# Designing a minibinder against a restriction endonuclease

The target is a restriction endonuclease, or possibly one domain of it.

Target sequence: MTEITKCLNEWNATIEALGCGKQSILIRKYSTTLNEFLLYPTVSYANKDNYLDSFKNEDIDFVKENTLPKSVDKKYEVKYYAKVEEIIEKSANRIGSLNKYHIWTRDHVSSYLDGNKAKVWLLRVYKLDKPILTKRSNGMVFANTNKKISLSNMKPVISDVEFNKIKEDIIG

Starting binder sequence: QRLTVDDLSALEIFDYLPQSMIDDLQIYLQKRVGDDGPAEEKVALAREFFDQNKAKTERVINQ

Predicted structure:
Amino acid sequence: MTEITKCLNEWNATIEALGCGKQSILIRKYSTTLNEFLLYPTVSYANKDNYLDSFKNEDIDFVKENTLPKSVDKKYEVKYYAKVEEIIEKSANRIGSLNKYHIWTRDHVSSYLDGNKAKVWLLRVYKLDKPILTKRSNGMVFANTNKKISLSNMKPVISDVEFNKIKEDIIG
Amino acid sequence: QRLTVDDLSALEIFDYLPQSMIDDLQIYLQKRVGDDGPAEEKVALAREFFDQNKAKTERVINQ
């Protein structure tokens, strides 16, 4: 059966939004050649008193409930796997059309892009059969989990019908 | 007490970074070792990136 260790490090609240279908994209200034990865949580974003300012008002309660992952001895649970369905380029003045597919404010995305074009990563997200508690390698954005993680019996977090509608709206 | 880039490991500095600076770091890394480069090389390159951007990095870690 297929096993993987490659992971992307991302804010836990964003990971959980991807994991429940509330979010379907990442917005970055760069593309990737990686086609798949686990989602590994980061937590330091929560150290600032104003960390909630990055998130839309309708998502604040969700973010508060999902700010931190379960943790044991600096290990975090890995719960989700993502395939990169497509990466498209979007100008900074057109990125607002994707606001419903992420939990960030328009101001956060705009400030972060600072006029640069966005690389929009459309992700097909799966929930792993069982969460796995592990550390990761010392990589920065991309790393490797210390345990091999099985993809057996993983399930998509949204239906194919729902995902195809999102894909048509973003790509088409 | 004011921190310098030499007071923290590259991984500790990374934990302070805003998303825009994380993206700039990843662009720097991609050009040199791709997305799949060894962790040890990424750490060394991240140190170079922080040294080349010392003022901005120190502002971030001393927020």
């Amino acid at each position: 059966m297929t096993e993987i260790t490659k992971c992307l490090n991302e804010w836990n609240a964003t990971i959980e939004a991807l994991g429940c279908g509330k979010q379907s994209i990442l917005i970055r200034k760069y593309s990737t050649t990686l086609n798949e990865f686990l989602l590994y949580p980061t937590v330091s974003y929560a150290n600032k008193d104003n960390y909630l300012d990055s998130f839309k008002n309708e998502d604040i309660d969700f973010v508060k409930e999902n700010t931190l992952p379960k943790s044991v001895d600096k290990k975090y649970e890995v719960k989700y796997y993502a395939k990169v369905e497509e990466i498209i380029e979007k100008s900074a003045n057109r990125i607002g059309s994707l606001n419903k597919y992420h939990i960030w404010t328009r101001d956060h995305v705009s400030s972060y892009l600072d006029g640069n074009k966005a690389k929009v990563w459309l992700l097909r997200v799966y929930k792993l059969d069982k969460p796995i508690l592990t550390k990761r390698s010392n990589g920065m954005v991309f790393a490797n989990t210390n345990k091999k993680i099985s993809l057996s019996n993983m399930k998509p977090v949204i239906s194919d019908v729902e995902f195809n509608k999102i894909k048509e709206d973003i790509i088409g | 007490q004011r921190l310098t880039v030499d007071d923290l490991s590259a991984l500790e500095i990374f934990d302070y970074l805003p998303q825009s600076m994380i993206d700039d770091l990843q662009i720097y890394l991609q050009k040199r070792v791709g997305d799949d480069g060894p962790a040890e090389e990424k750490v060394a390159l991240a140190r170079e990136f922080f040294d080349q951007n010392k003022a901005k990095t120190e502002r971030v870690i001393n927020q």

All structures and binding changes here come from computer modelling, not from measurement.

## The second and third helices

The binder's Gln19, in its second helix, rests against the target's Tyr112. What happens on changing glutamine 19 to glutamate?

Prediction: The substitution is strongly deleterious, and no reliable bound arrangement emerges. The two side chains are nearly the same shape, so the new negative charge is the likely problem.

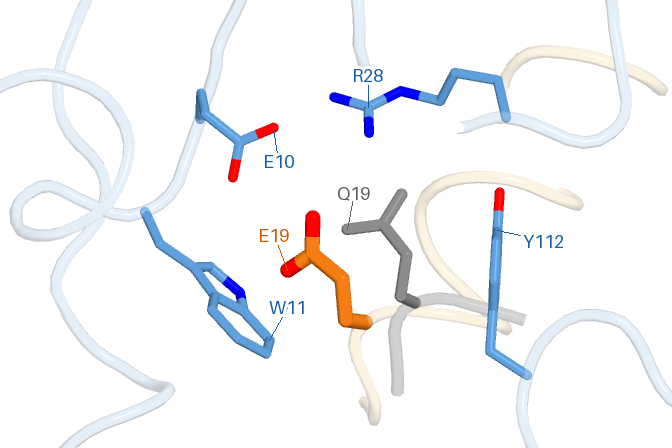
Glutamine 19 to glutamate, overlaid on the earlier pose near the target's Trp11, Arg28 and Tyr112, with the old side chain gray, the new one orange and target residues blue. Dashes in these pictures mark polar contacts in a single prediction; the text counts only contacts that most of the models share.

In the third helix, the binder's Lys42 hydrogen-bonds to the backbone of the target's Phe142 and lies near the target's Lys6. How does lysine 42 to glutamine fare?

Prediction: Affinity increases, and this candidate becomes the best design so far. Gln42 hydrogen-bonds to the target backbone at both Met140 and Phe142 and packs on Gly139, while the binder's Ala39 gains contact with the target's Asn138. A neutral amide probably helps by pairing with exposed backbone without setting one positive charge beside another.

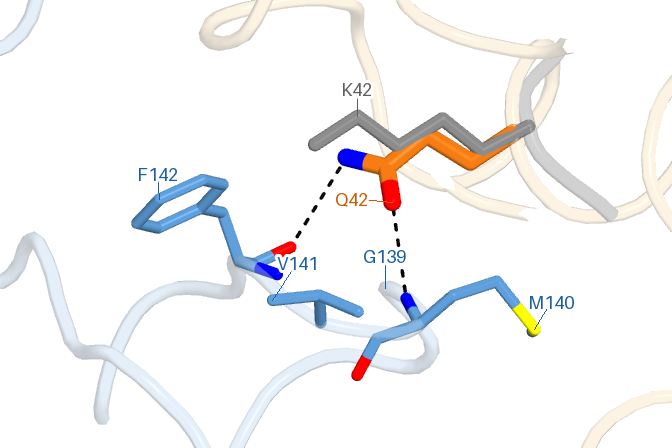
Lysine 42 to glutamine, beside target residues Gly139 to Phe142.

The binder's Gln26, in the second helix, lies against the target's Tyr30, Val141 and Phe142. Do these greasy neighbours suit glutamine 26 to isoleucine?

Prediction: The candidate ranks far lower, with no dependable pose. Glutamine's slender shape or polar tip may matter here, and isoleucine has neither.

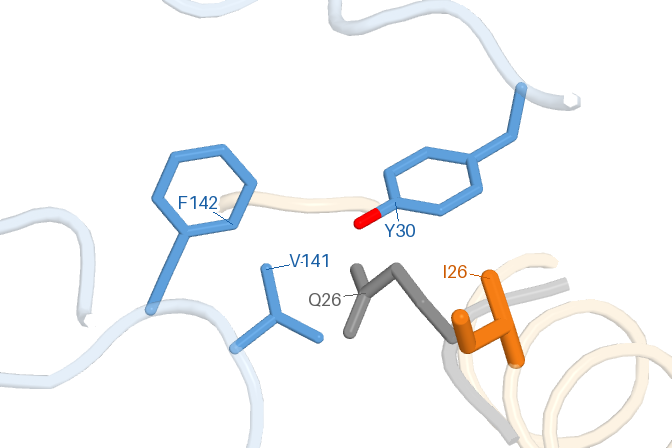
Glutamine 26 to isoleucine, with the target's Tyr30, Val141 and Phe142.

## Around the target's Thr32 and Met140

The binder's loop residue Asp35 hydrogen-bonds to the target's Thr32 and the backbone of Thr33, and packs on Thr32, Leu34 and Phe142. Gln42 holds the nearby target backbone. What follows from aspartate 35 to glutamate together with glutamine 42 to valine?

Prediction: A large loss. Glu35 adds a hydrogen bond to the target's Thr33 but leaves Leu34 and Phe142, and Val42 merely packs on Met140. The binder's Ser20 also loses its bond to the target's Tyr112 backbone, and its Gln30 stops packing on the target's Tyr30. Either substitution could be responsible.

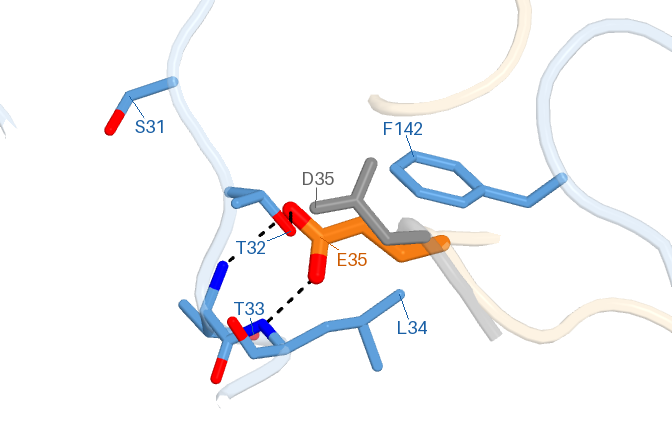
Aspartate 35 to glutamate, with target residues Ser31 to Leu34 and Phe142.

What about glutamine 42 to leucine alone, replacing the amide that bonds to the target's Met140 and Phe142 backbone?

Prediction: This candidate binds much worse. Leu42 only grazes the target's Gly139, Met140 and Phe142, and a new hydrogen bond from the binder's Asp35 to the target's Thr33 does not compensate. Leucine is close to glutamine in size, so the missing polar group is the likely cause.

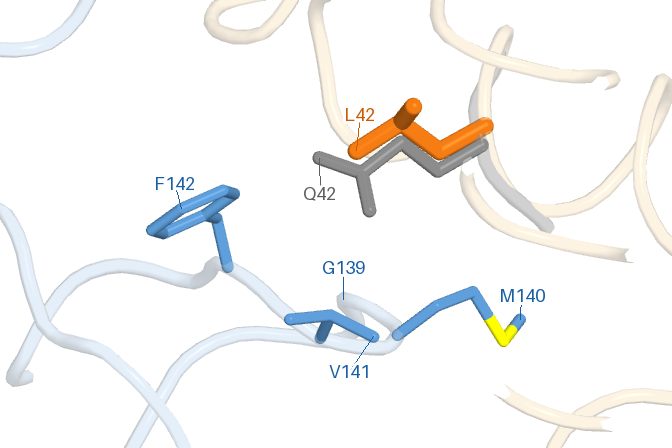
Glutamine 42 to leucine, beside target residues Gly139 to Phe142.

The binder's Ala10, in the first helix, just brushes the target's Met140, whose backbone Gln42 engages. How does alanine 10 to glycine fare alongside glutamine 42 to proline?

Prediction: Affinity decreases sharply, and the model finds no convincing complex. Both new residues tend to destabilize helices, and proline lacks the side-chain amide, but their effects cannot be separated.

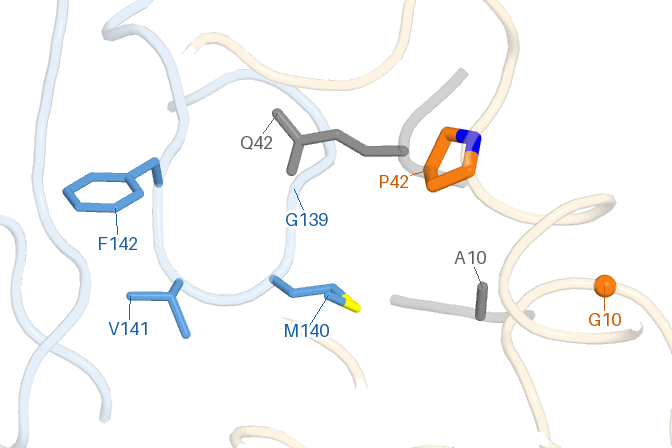
Glutamine 42 to proline and alanine 10 to glycine, with target residues Gly139 to Phe142.

Given how lightly the binder's Ala10 touches the target's Met140, what does alanine 10 to arginine do?

Prediction: It is strongly deleterious. Arg10 finds no stable partner, and its surroundings shift. The binder's Glu12 gains a salt bridge to the target's Arg136, while its Phe14 meets the target's Asn9 and takes over from Asp15 in bonding to Ser44. The binder's Leu11 and Ala39 both leave the target's Asn138. The bulky arginine may push the helix into a less favorable seat.

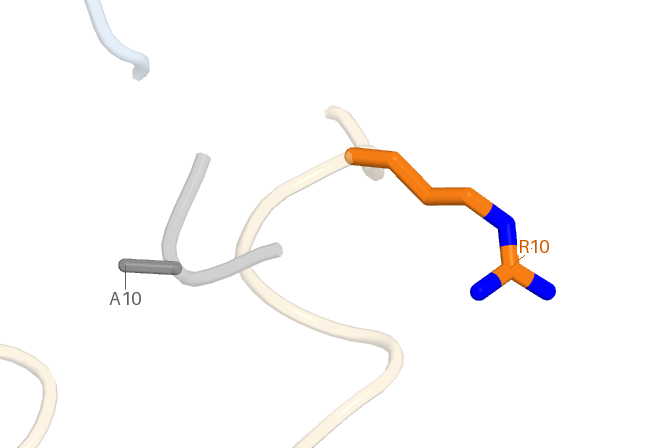
Alanine 10 to arginine, with the earlier binder overlaid on the new pose and no target residue near enough to draw.

## Beside the target's Tyr30 and Lys48

Return to the binder's Gln26, among the target's Tyr30, Val141 and Phe142. Leucine branches farther from the backbone than isoleucine and is more at home in helices. How does glutamine 26 to leucine rank?

Prediction: Far lower, again without a trustworthy pose. Poor helix preference is therefore unlikely to be the whole story for isoleucine, and hydrophobic neighbours alone do not seem to justify a hydrophobic replacement.

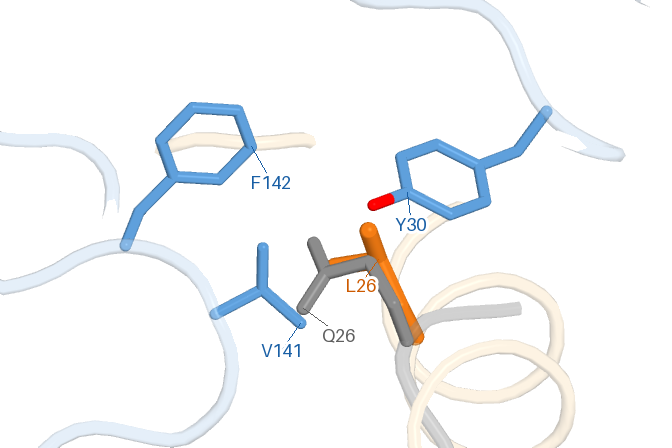
Glutamine 26 to leucine, with the target's Tyr30, Val141 and Phe142.

The binder's Pro18, in the loop before the second helix, makes glancing contact with the target's Lys48. What comes of proline 18 to tryptophan?

Prediction: A large loss, with no settled binding arrangement. So light a contact explains little. Proline may shape the turn into the helix, or the large ring may not fit.

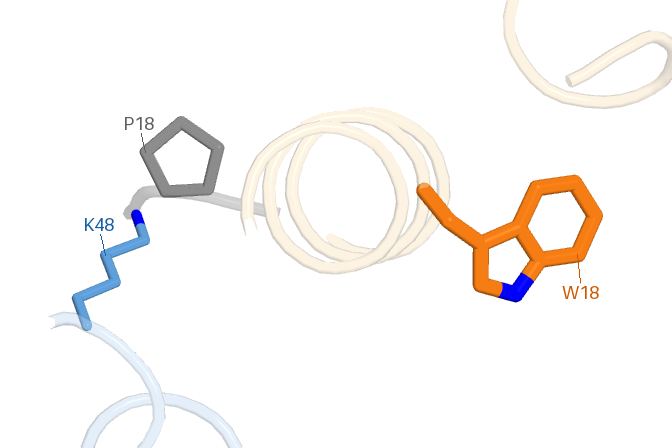
Proline 18 to tryptophan, overlaid on the earlier pose beside the target's Lys48.

The binder's Phe14 covers the target's Met140 and Val141. Its Asp23 packs along the target's Arg28, Lys29 and Tyr30 and hydrogen-bonds to the Lys29 backbone. What if we combine phenylalanine 14 to histidine with aspartate 23 to valine?

Prediction: The candidate binds far worse and cannot be placed with confidence. Histidine brings polarity to a greasy contact, while valine removes an acid from a basic stretch. Either could be costly.

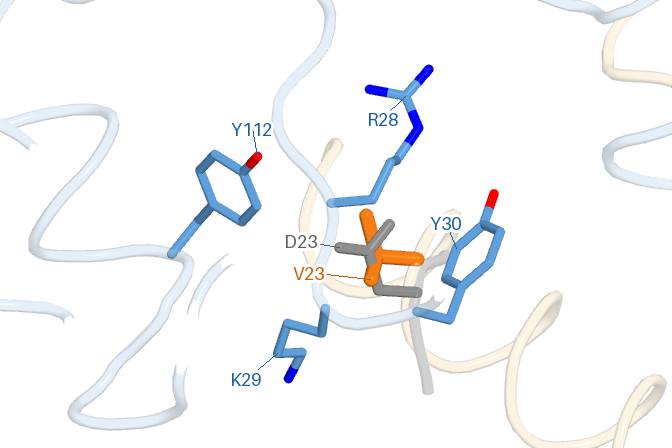
Aspartate 23 to valine, overlaid on the earlier pose with the target's Arg28, Lys29, Tyr30 and Tyr112.

## The connecting loop and the first helix

The binder's Asp35 hydrogen-bonds to the target's Thr32 and Thr33 and lies against Leu34 and Phe142. What is the effect of aspartate 35 to asparagine, which keeps the size and removes the charge?

Prediction: Affinity decreases steeply, and no reliable pose remains. Asparagine swaps a hydrogen-bond-accepting oxygen for a donor group, which may mismatch this target loop. Considering the earlier glutamate candidate too, the site may need both the carboxylate and the short reach.

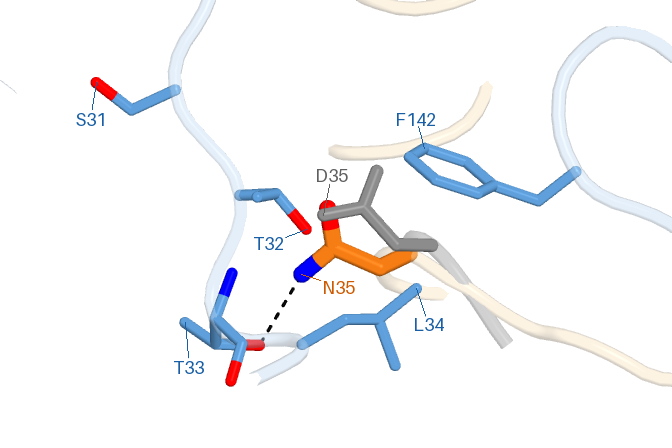
Aspartate 35 to asparagine, with target residues Ser31 to Leu34 and Phe142.

The binder's Leu11 packs on the target's Asn138 and Met140, one polar and the other hydrophobic. How does leucine 11 to glutamate fare?

Prediction: It is strongly deleterious. Glu11 keeps both contacts and adds a hydrogen bond to the target's Asn138, while the binder's Gln42 loses touch with the target's Gly139. Stripping water from a charge beside methionine probably costs more than the new bond returns.

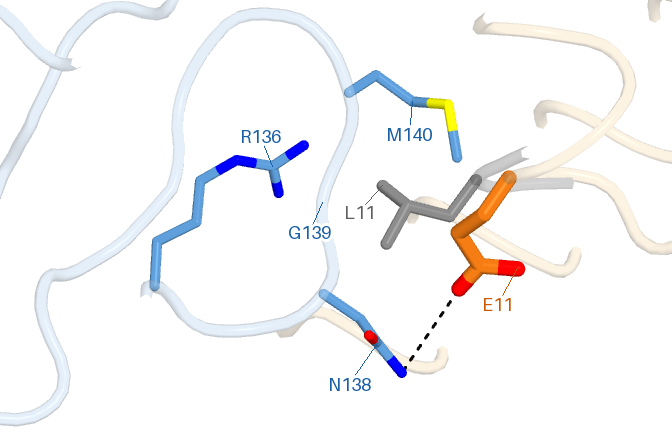
Leucine 11 to glutamate, with the target's Arg136, Asn138, Gly139 and Met140.

## The target's Lys29 and the Asn138 loop

The binder's Ser20 hydrogen-bonds to the target's Lys29 through both backbone and side chain, bonds to the Tyr112 backbone and packs on Tyr112. The binder's Asp51, in the third helix, has no lasting target contact. What happens with serine 20 to glycine plus aspartate 51 to glutamine?

Prediction: A gain, making this the best design so far, with Gln42 retained. Gly20 keeps only its backbone bond to the target's Lys29, and Gln51 stays clear of the target. The contacts do not explain the improvement. Glycine might ease a tight approach, or glutamine might steady the helix, but neither is tested alone.

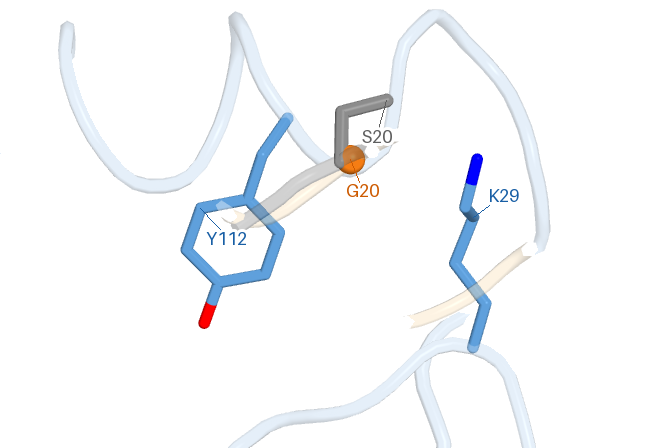
Serine 20 to glycine, beside the target's Lys29 and Tyr112.

Now the binder's Gly20 bonds to the target's Lys29, and its Gln42 to the target backbone at Met140 and Phe142. What if glycine 20 to serine and glutamine 42 to lysine restore the starting residues, leaving Gln51 in place?

Prediction: The candidate ranks far lower. Ser20 recovers its former contacts. Lys42 keeps the target's Gly139 and Phe142 but lacks the Met140 bond and again sits near Lys6. This agrees with the earlier preference for Gln42, although serine may share the cost.

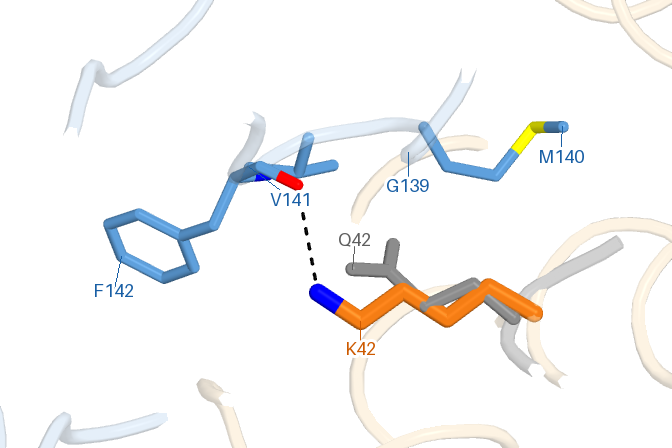
Glutamine 42 to lysine, beside target residues Gly139 to Phe142.

The binder's Ala10 skims the target's Met140, and its Ala39, in the third helix, rests on the target's Asn138. How does alanine 10 to glycine do with alanine 39 to glutamate?

Prediction: It binds much worse. Glu39 hydrogen-bonds to the target backbone at Asn138 and Gly139, and Gly10 only brushes Gly139. Meanwhile, the binder's Leu11, Gly20 and Gln42 lose contacts with the target's Met140, Lys29 and Gly139, respectively. The new bonds may come at the expense of overall fit, though either substitution could cause the shift.

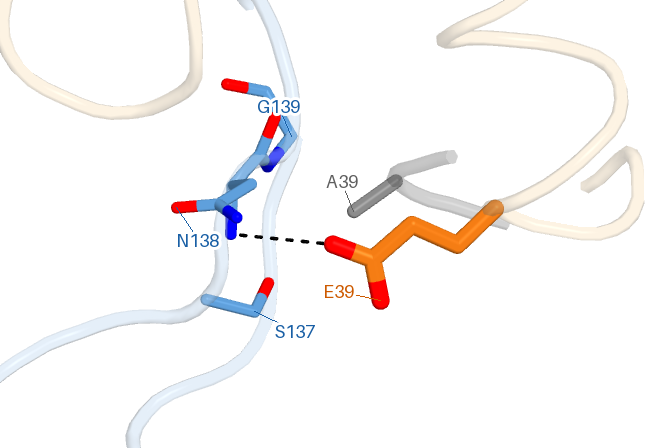
Alanine 39 to glutamate, with the target's Ser137, Asn138 and Gly139.

The binder's Gln26 meets the target's Tyr30, Val141 and Phe142, and its Val43 meets the target's Asn138. What follows from glutamine 26 to arginine with valine 43 to glutamate?

Prediction: A large loss, with no credible pose. Both substitutions put charge where neutral residues pack, which may be unfavorable, but their shares are unknown.

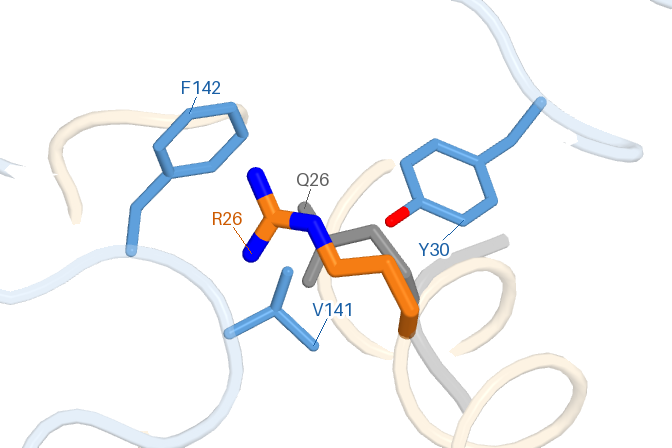
Glutamine 26 to arginine, with the target's Tyr30, Val141 and Phe142.

The binder's Asp15 packs on the target's Ser44 and bonds to it through its own backbone, while Ala39 sits against the target's Asn138. What about aspartate 15 to glycine with alanine 39 to serine?

Prediction: The pair is strongly deleterious and leaves the pose uncertain. Glycine could in principle keep the backbone bond, so lost packing or loosened helices are plausible causes, with neither substitution singled out.

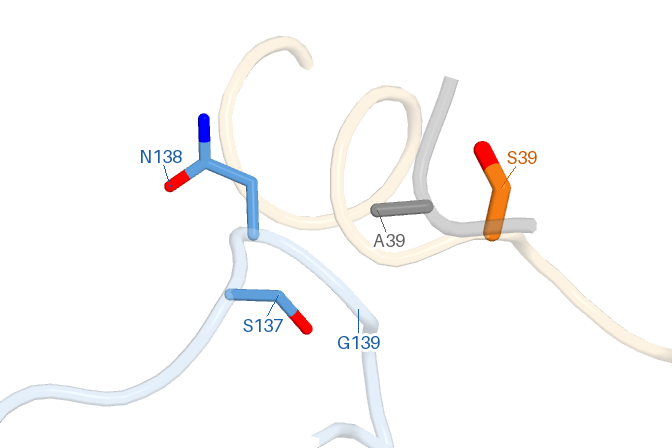
Alanine 39 to serine, overlaid on the earlier pose with the target's Ser137, Asn138 and Gly139.

## The interface as a whole

The best design overall carries lysine 42 to glutamine, serine 20 to glycine and aspartate 51 to glutamine. It has a confidently modelled interface and is predicted to bind far better than the start.

Final binder sequence: QRLTVDDLSALEIFDYLPQGMIDDLQIYLQKRVGDDGPAEEQVALAREFFQQNKAKTERVINQ

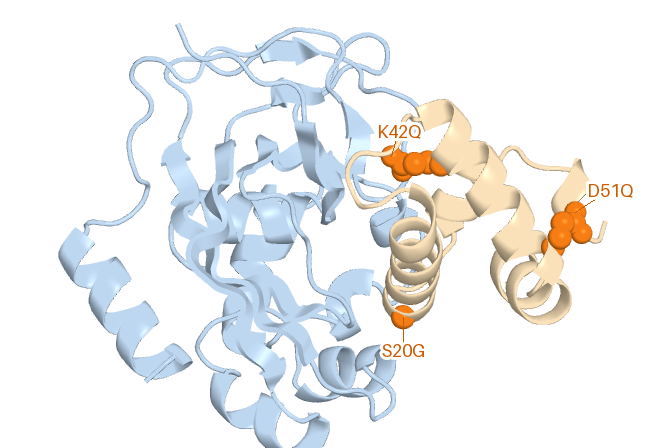
The final complex, with the target pale blue, the binder pale orange and side chains that differ from the start as orange spheres.

The predictions favor hydrophobic cover for the target's Met140, supplied by the binder's Leu11, Phe14, Leu25, Leu29 and Ala46, although only Leu11 is tested alone. They favor neutral amides at binder positions 42, against the target's Met140 and Phe142 backbone, 26, by its Tyr30, and 19, on its Tyr112. A short acid at binder position 35 suits the target's Thr32 and Thr33. The binder's Asp23 and Asp24 remain by the target's Lys29, and its Asp36 pairs with the target's Lys6. Gly20 and Gln51 are supported only as a pair.

In the binder, the predictions argue against negative charge at 11 or 19, hydrophobic replacements at 26 or 42, lysine at 42, asparagine at 35, and bulky residues in place of Ala10 or Pro18. They also caution against counting on an added hydrogen bond when it disturbs the packing around it.